# Shaping a three-helix minibinder against a MarR family protein

The target, a MarR family protein from Arsenophonus (possibly a single domain of it): MHHLYKQFMLFTTSFYEVIDVLTRDLELDGMTRVQFNILQQIALEQPITLSQISYCQNMSLPNVSREIRKFIKNGWVYKFKDNQDKRKTFLMLDQAGIKITKIIFSQMEKRFLTTIDKRCDTNQINISNSIDNISELLFKPIISSKK

The starting binder, 75 residues long: SLEEILKDYFKNTKNAGKIRMALLRGIYLFKAAARRTKNPKYARSANKFVELLKEMIRLIDEAKAEQEEEEDEDE

Backbone model:
């Protein structure tokens, strides 16, 4: 148990660092790093609330709201109300947001696939075996405890 | 249980939101890898990893929800 805890901490730290490297030097086309992180979260989790953004980005609700107002002005996102709870406001990408996030995600994807694909077919097999091992050690125990 | 240990980790780290965002990005990247590869074993393994990342996000979200309930009860 103590050993698995340490391995899990190492995995999450290493995973965060790899993702950071893939996103560190992206050309953001005038977008701040904060704006990029928020817009990417919306693209990946839409429809999404301000509270979910506040939590994930570790930002106050007023600061999130301020950035969302800028996104709306730029045509990147739009708001809509929940049919069942009109106090809940959801966000989705608008037309310009879809276009700019596709460009940004394409850069991330290219870097990632270039790293993997430059290694030969043997590396893909080794990566698959490593994923299977991680799945057996972490994923199966987590799923098995779910009822 | 391992699930409870992992939830405790996420409750006690101030980086849970950053980890969650990295997991979301990872899901996107490994879906892209599965889609573009010509190796069917690699595609299956990448999709399994995507499901693992989704489960980790669920644990983060559950840990947050449990932490909020505990705070309400203390007040």

The site was mostly helical. Binder helix 1 lay against target Tyr5, Phe8 and Thr12. Helix 2 crossed target Phe15, Met108 and Phe112 and reached the acidic Glu45 and Glu109, while helix 3 ran along target Phe11, Ile131, Asp132 and Phe139.

All structures and binding outcomes here were computed, not measured. Mutations always refer to the binder, and each set was applied to the best design so far.

## 1. Tyr9→Leu/Leu29→His

With Tyr9→Leu/Leu29→His applied, predicted binding was greatly reduced, and the starting design was kept. Binder Tyr9 had touched target Tyr5, Phe8 and Met9 and hydrogen-bonded to Thr12, whereas leucine reached only Tyr5. Binder His29 set a polar ring against hydrophobic target Leu22, Met108 and Phe112, probably an unfavorable setting for it. Either mutation could have caused the loss.

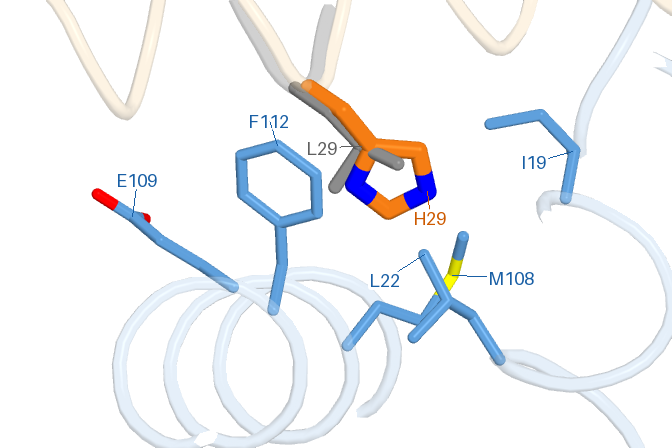
Leu29→His, with the old side chain gray, the new one orange, and target residues including Leu22, Met108 and Phe112 blue. These views use one predicted model apiece and draw its polar contacts as dashes; some don't hold up in repeat predictions, and the text doesn't count them.

## 2. Leu23→Tyr/Tyr42→Phe

The Leu23→Tyr/Tyr42→Phe mutant was predicted to bind much as the starting design did, and was set aside. Binder Tyr23 stayed on target Phe15 and hydrogen-bonded to Thr12, but binder Tyr9 lost its own bond to that threonine, suggesting an even trade. Binder Phe42 retained target Gln124 and Ile127 and added Ile116.

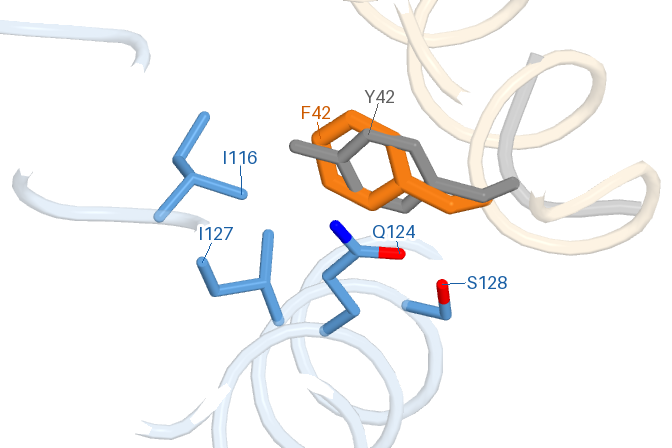
Tyr42→Phe beside target Ile116, Gln124 and Ile127.

## 3. Gly17→Trp/Ala22→Met

The Gly17→Trp/Ala22→Met variant was expected to bind more weakly than the starting design, and was dropped. Where glycine had only grazed the surface, binder Trp17 covered target Glu45, Gln52, Tyr55 and Cys56. Binder Met22 kept target Phe15 but exchanged Tyr16 and Ile19 for Thr12. The binder shifted, perhaps to accommodate the bulk, and its Tyr9 lost target Phe8 and the Thr12 hydrogen bond.

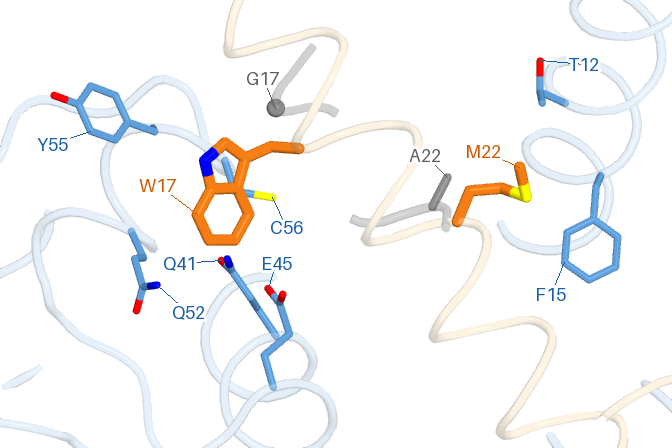
Gly17→Trp and Ala22→Met with target Thr12, Phe15, Glu45 and Tyr55.

## 4. Tyr28→Phe/Leu29→Trp

As far as predicted binding went, Tyr28→Phe/Leu29→Trp was detrimental, and it was discarded. Binder Phe28 still lay against target Leu44 and Phe105 but lacked the hydroxyl that had bonded to Glu109. Binder Trp29 added target Leu22 and Thr23 to leucine's contacts. The missing hydrogen bond or the bulky indole may have outweighed the wider packing.

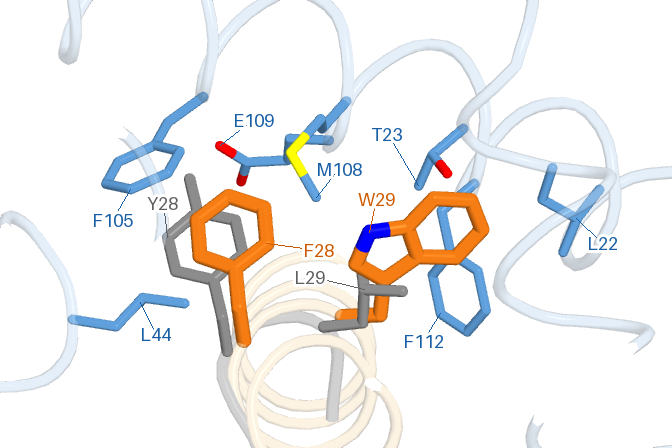
Tyr28→Phe and Leu29→Trp among target Leu44, Phe105, Glu109 and Phe112.

## 5. Tyr9→His/Lys41→Ala

With Tyr9→His/Lys41→Ala applied, modelled binding was roughly maintained, so the starting design stayed. Binder His9 gave up target Phe8 and Thr12 but kept Met9 and hydrogen-bonded to Tyr5. Binder Ala41 lost lysine's bond to target Asn129. Neither original hydrogen bond appeared essential.

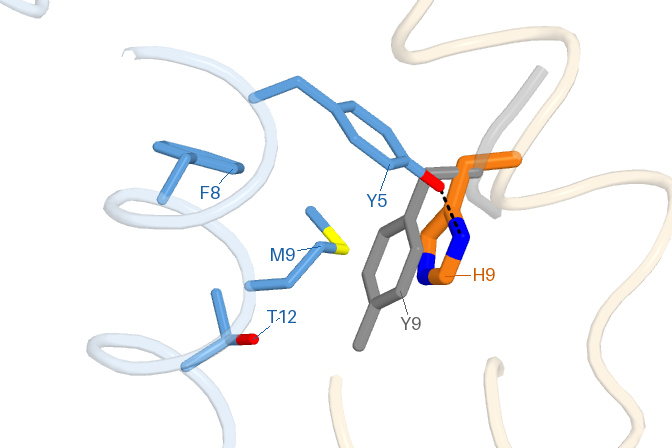
Tyr9→His near target Tyr5, Phe8, Met9 and Thr12.

## 6. Met21→Phe/Arg25→Val

The Met21→Phe/Arg25→Val mutant was predicted to bind more avidly, and became the best design so far. Binder Phe21 kept target Gln40 and Gln41 while trading Cys56 for Asn37. Binder Val25 still touched target Ile19 and Gln40 but lost arginine's hydrogen bonds to Asn37 and Gln40. A flat, rigid ring can lie well against side-chain amides, which may have helped, although neither mutation was tested alone.

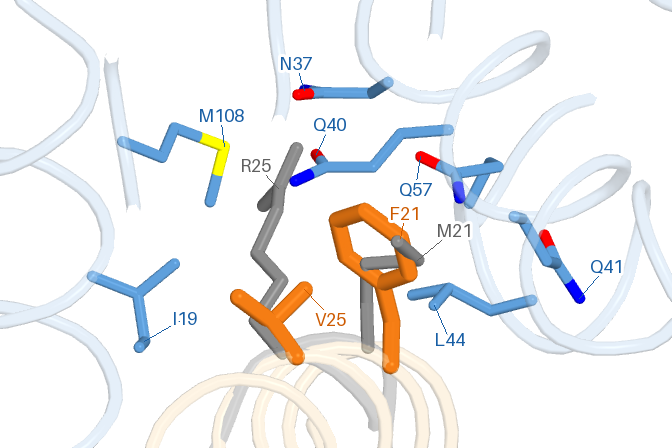
Met21→Phe and Arg25→Val with target Ile19, Asn37, Gln40 and Gln41.

## 7. Leu6→Lys/Lys48→Ala

The Leu6→Lys/Lys48→Ala variant was expected to bind about as tightly as design 6, and was not kept. Binder Lys6 preserved leucine's contact with target Phe8 and hydrogen-bonded to the backbone of Leu138. Binder Ala48 lost the salt bridge to target Asp132, so that bridge was probably either minor or compensated.

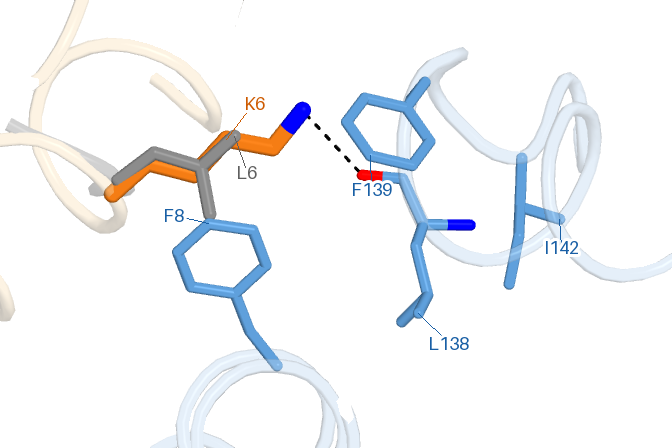
Leu6→Lys beside target Phe8, Leu138 and Ile142.

## 8. Leu6→Lys/Arg20→Leu

For predicted binding, Leu6→Lys/Arg20→Leu was strongly detrimental, leaving design 6 in place. Binder Arg20 had formed a salt bridge with target Glu45 and rested on Tyr55 and Cys56; leucine retained only Cys56. Binder Lys6 again bonded to target Leu138, though it now left Phe8. Because that lysine had been tolerated in design 7, losing the arginine was the likelier cause.

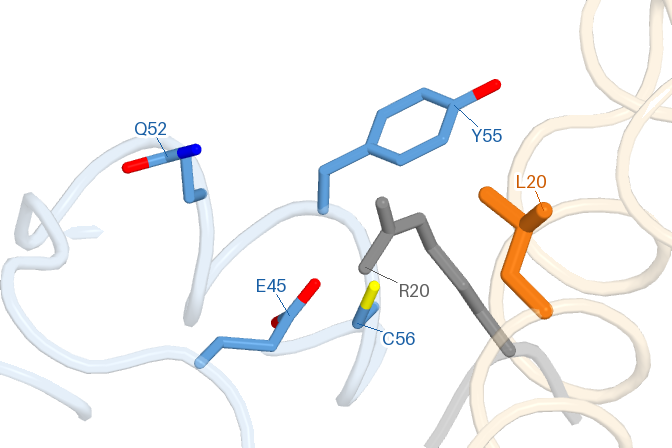
Arg20→Leu facing target Glu45, Tyr55 and Cys56.

## 9. Ala46→Met/Lys48→Trp

With Ala46→Met/Lys48→Trp applied, computed binding was essentially maintained, and design 6 remained the best design so far. Binder Met46 merely brushed target Ile127 and Ile131. Binder Trp48 replaced the salt bridge to target Asp132 with packing and a hydrogen bond at Ser135, again suggesting that the bridge was dispensable.

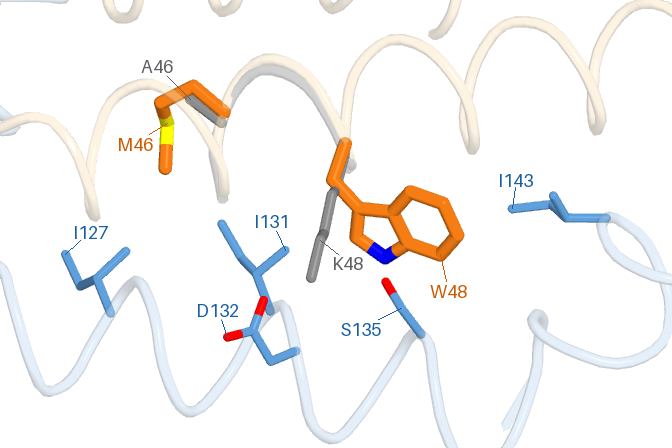
Ala46→Met and Lys48→Trp near target Ile127, Ile131, Asp132 and Ser135.

## 10. Lys18→Gln/Val25→Arg/Tyr28→His

The Lys18→Gln/Val25→Arg/Tyr28→His mutant was predicted to bind more avidly than design 6, and all three mutations were carried forward. Binder Gln18 kept lysine's contacts and added a hydrogen bond to target Tyr16. The restored binder Arg25 touched target Ile19 and Met108 and bonded to Thr23, rather than Asn37 and Gln40 as at the start. Binder His28 preserved tyrosine's packing on target Leu44 and Phe105 and its bond to Glu109. The added hydrogen bonds plausibly helped, but no single mutation could be credited.

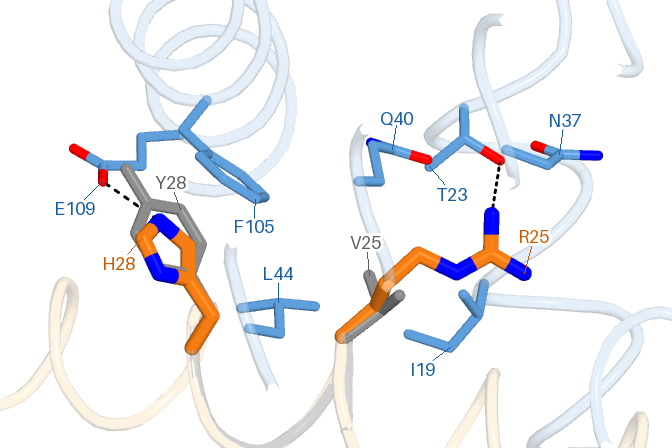
Val25→Arg and Tyr28→His with target Ile19, Thr23, Phe105 and Glu109.

## 11. Phe10→Asn/Phe30→Ile/Leu53→Val

The Phe10→Asn/Phe30→Ile/Leu53→Val variant was expected to bind far more weakly than design 10, and was rejected. Binder Phe10, Phe30 and Leu53 had rested on target Phe8, Phe112 and Phe15, respectively, and each smaller replacement lost that contact. Neighboring helix 1 contacts also disappeared. Thinner hydrophobic packing probably explained the drop, though each mutation's share was unknown.

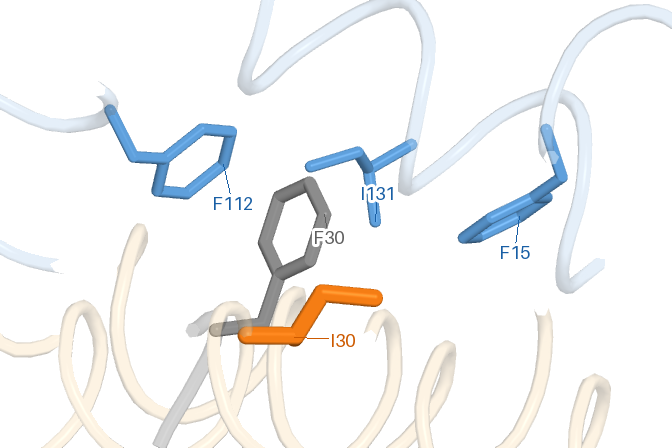
Phe30→Ile among target Phe15, Phe112 and Ile131.

## 12. Leu23→Phe/Leu52→Phe/Ile60→Val

As far as modelled binding went, Leu23→Phe/Leu52→Phe/Ile60→Val was neutral, and design 10 was retained. Binder Phe23 and Val60 kept their predecessors' partners, target Phe15 and Tyr55. Binder Phe52 reached beyond target Phe139 to Phe11 and Leu138, but binder Met56 lost target Phe11, so packing may simply have been redistributed.

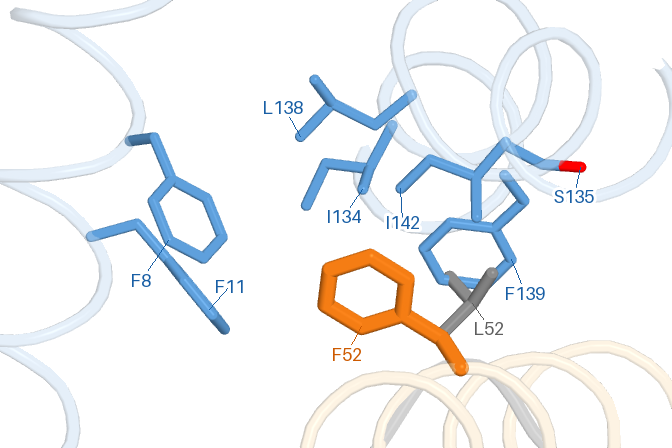
Leu52→Phe beside target Phe11, Leu138 and Phe139.

## 13. Leu52→Phe/Met56→Leu

With Leu52→Phe/Met56→Leu applied, predicted binding stayed near that of design 10, and neither mutation was adopted. Binder Phe52 added target Phe11, Ile134 and Leu138, while the shorter binder Leu56 kept target Phe8 but released Phe11. The ring apparently took over a contact from its neighbor without net benefit.

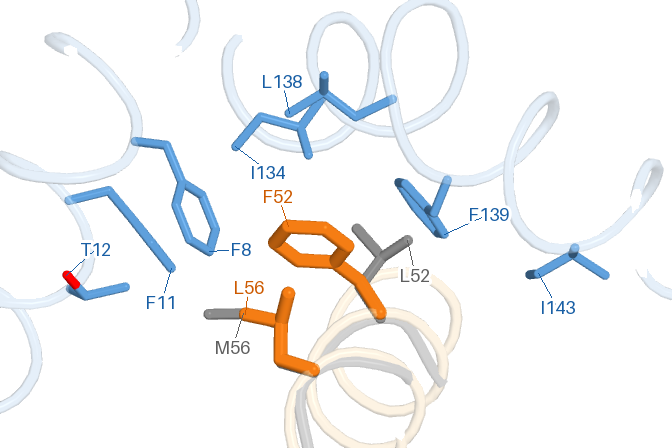
Leu52→Phe and Met56→Leu with target Phe8, Phe11, Ile134 and Phe139.

## 14. Ala16→Leu/Arg20→Asn/Arg36→Ala

The Ala16→Leu/Arg20→Asn/Arg36→Ala mutant was predicted to bind much less avidly than design 10, and was discarded. Binder position 16 still only skimmed target Tyr55, and position 36 still touched target Leu113. Binder Asn20, short and uncharged, lost target Tyr55 and the Glu45 salt bridge. The parallel with design 8 suggested that arginine's charge and reach mattered, although the other mutations may have contributed.

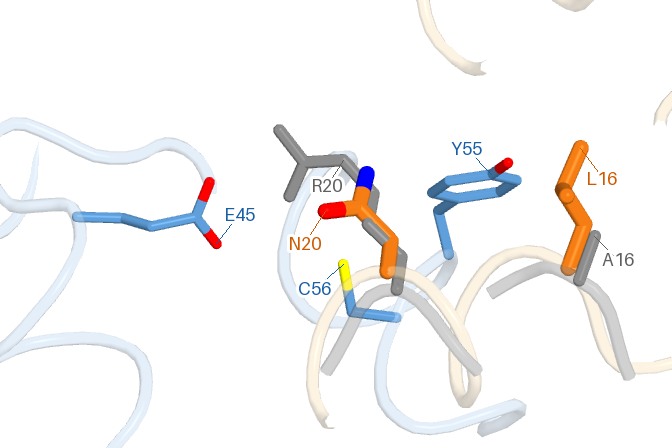
Ala16→Leu and Arg20→Asn near target Glu45, Tyr55 and Cys56.

## 15. Ile19→Leu/Leu52→Phe

The Ile19→Leu/Leu52→Phe variant was expected to bind about as tightly as design 10, and was set aside. Binder Leu19 touched target Thr12 as its isomer had. Binder Phe52 added target Phe11 and Ile142, and binder Ser45 gained a hydrogen bond to target Asp132. The contacts did not explain why these additions brought no gain.

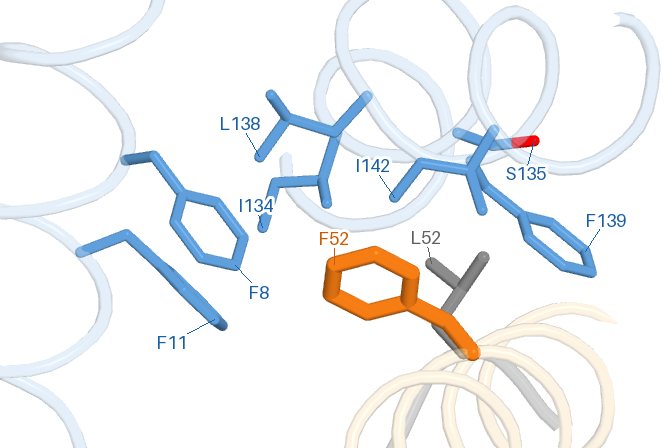
Leu52→Phe among target Phe11, Phe139 and Ile142.

## 16. Leu6→Ile/Tyr42→Met/Leu52→Phe

In terms of computed binding, Leu6→Ile/Tyr42→Met/Leu52→Phe was neutral, so design 10 stood. Binder Ile6 kept target Phe8 but lost Ile142, and binder Met42 kept target Ile127 but lost Gln124. Binder Phe52 again gained target Phe11 as binder Met56 lost it. These positions seemed tolerant of changes in shape.

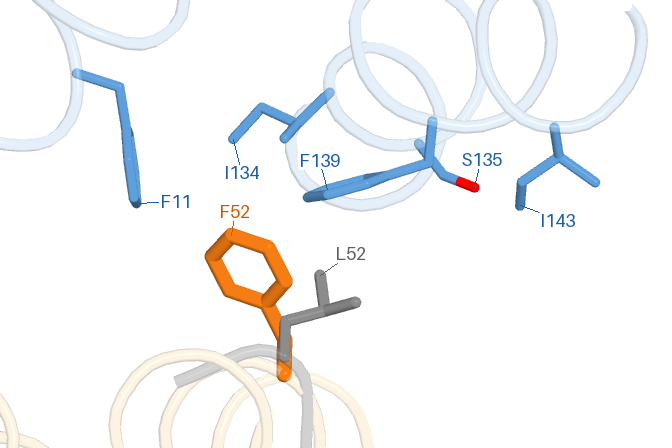
Leu52→Phe near target Phe11, Ile134 and Phe139.

## 17. Tyr42→Lys/Met56→Leu/Ile57→Val

With Tyr42→Lys/Met56→Leu/Ile57→Val applied, predicted binding was about level with design 10, which was kept. Binder Lys42 let go of target Gln124 and Ile127, implying that tyrosine had contributed little there. Binder Leu56 this time held both target Phe8 and Phe11, and binder position 57 made no lasting target contact with either side chain.

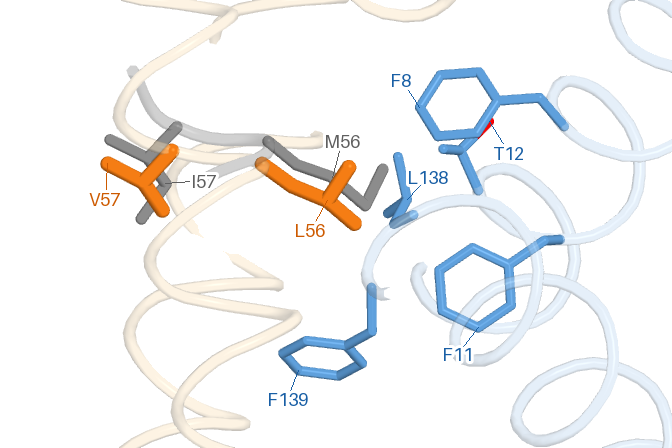
Met56→Leu and Ile57→Val with target Phe8, Phe11 and Phe139.

## 18. Leu24→Asn/Leu29→Ala

The Leu24→Asn/Leu29→Ala mutant was predicted to bind far less avidly than design 10, and was dropped. Binder Asn24 gained a hydrogen bond to target Glu45, but binder Ala29 lost target Met108 and Glu109, keeping only Phe112. Binder His28 also lost its bond to target Glu109. An underfilled hydrophobic patch was a plausible cause, though a cost from the asparagine could not be excluded.

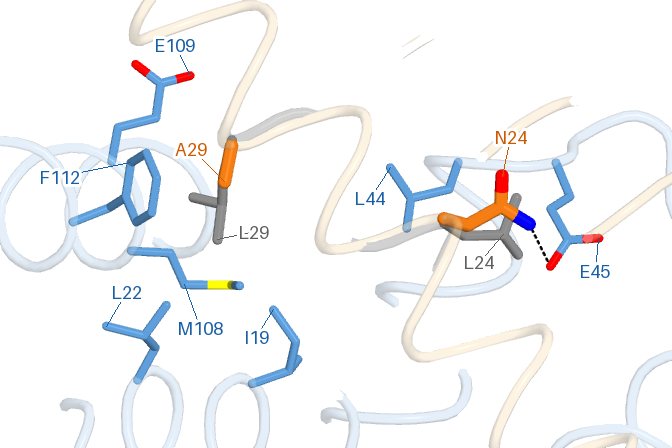
Leu24→Asn and Leu29→Ala beside target Glu45, Met108, Glu109 and Phe112.

## 19. Lys48→Glu/Leu52→Phe

The Lys48→Glu/Leu52→Phe variant was expected to bind about as tightly as design 10, and was not adopted. Binder Glu48 replaced the salt bridge with a negative charge close to the likewise negative target Asp132. Binder Phe52 added target Phe8 and Phe11. Since every other design carrying Phe52 had also been neutral, the charge reversal probably cost little.

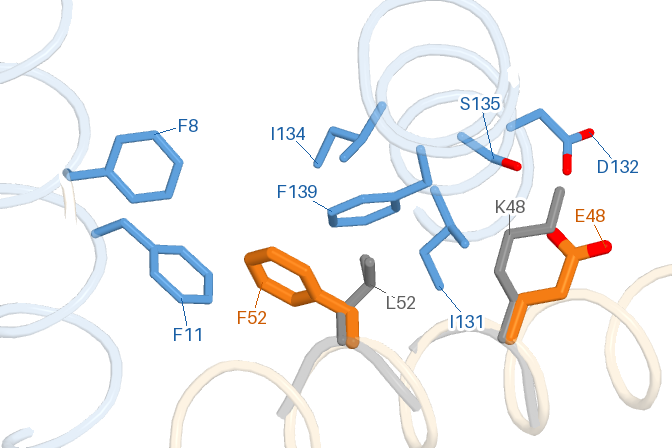
Lys48→Glu and Leu52→Phe with target Phe8, Phe11, Asp132 and Phe139.

## The overall best design

Design 10 had the best predicted binding, with a confidently modelled interface. It differed from the start by Lys18→Gln/Met21→Phe/Tyr28→His, position 25 having returned to arginine.

Its sequence: SLEEILKDYFKNTKNAGQIRFALLRGIHLFKAAARRTKNPKYARSANKFVELLKEMIRLIDEAKAEQEEEEDEDE

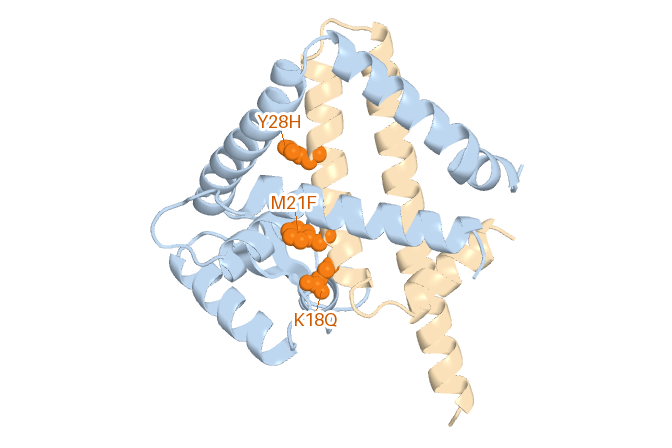
The whole final complex, with the target pale blue, the binder pale orange, and side chains that differ from the start as orange spheres.

## What this target wants from a binder

Because mutations always came in groups, preferences at single positions were inferences. Both improvements arose in binder helix 2, where the predictions favored Gln18 bonding to target Tyr16, Phe21 against the target's Asn37, Gln40 and Gln41, and a ring at 28 able to hydrogen-bond to target Glu109. Valine and arginine at binder position 25 each appeared in an improved design.

The predictions also favored keeping a long, positive side chain at binder position 20, opposite target Glu45, and a medium-sized hydrophobic one at 29, against target Met108 and Phe112. Every design replacing binder Arg20 or Leu29 fared worse. Hydrophobic cover of target Phe8, Phe112 and Phe15 by binder Phe10, Phe30 and Leu53 appeared important as a group.

The predictions argued against shrinking that group, adding bulk at binder positions 17 and 22 together, or placing histidine, tryptophan or alanine at 29. Binder positions 23, 42, 48, 52 and 56 tolerated the substitutions tried without benefit, so extra contacts there were no sign of tighter predicted binding.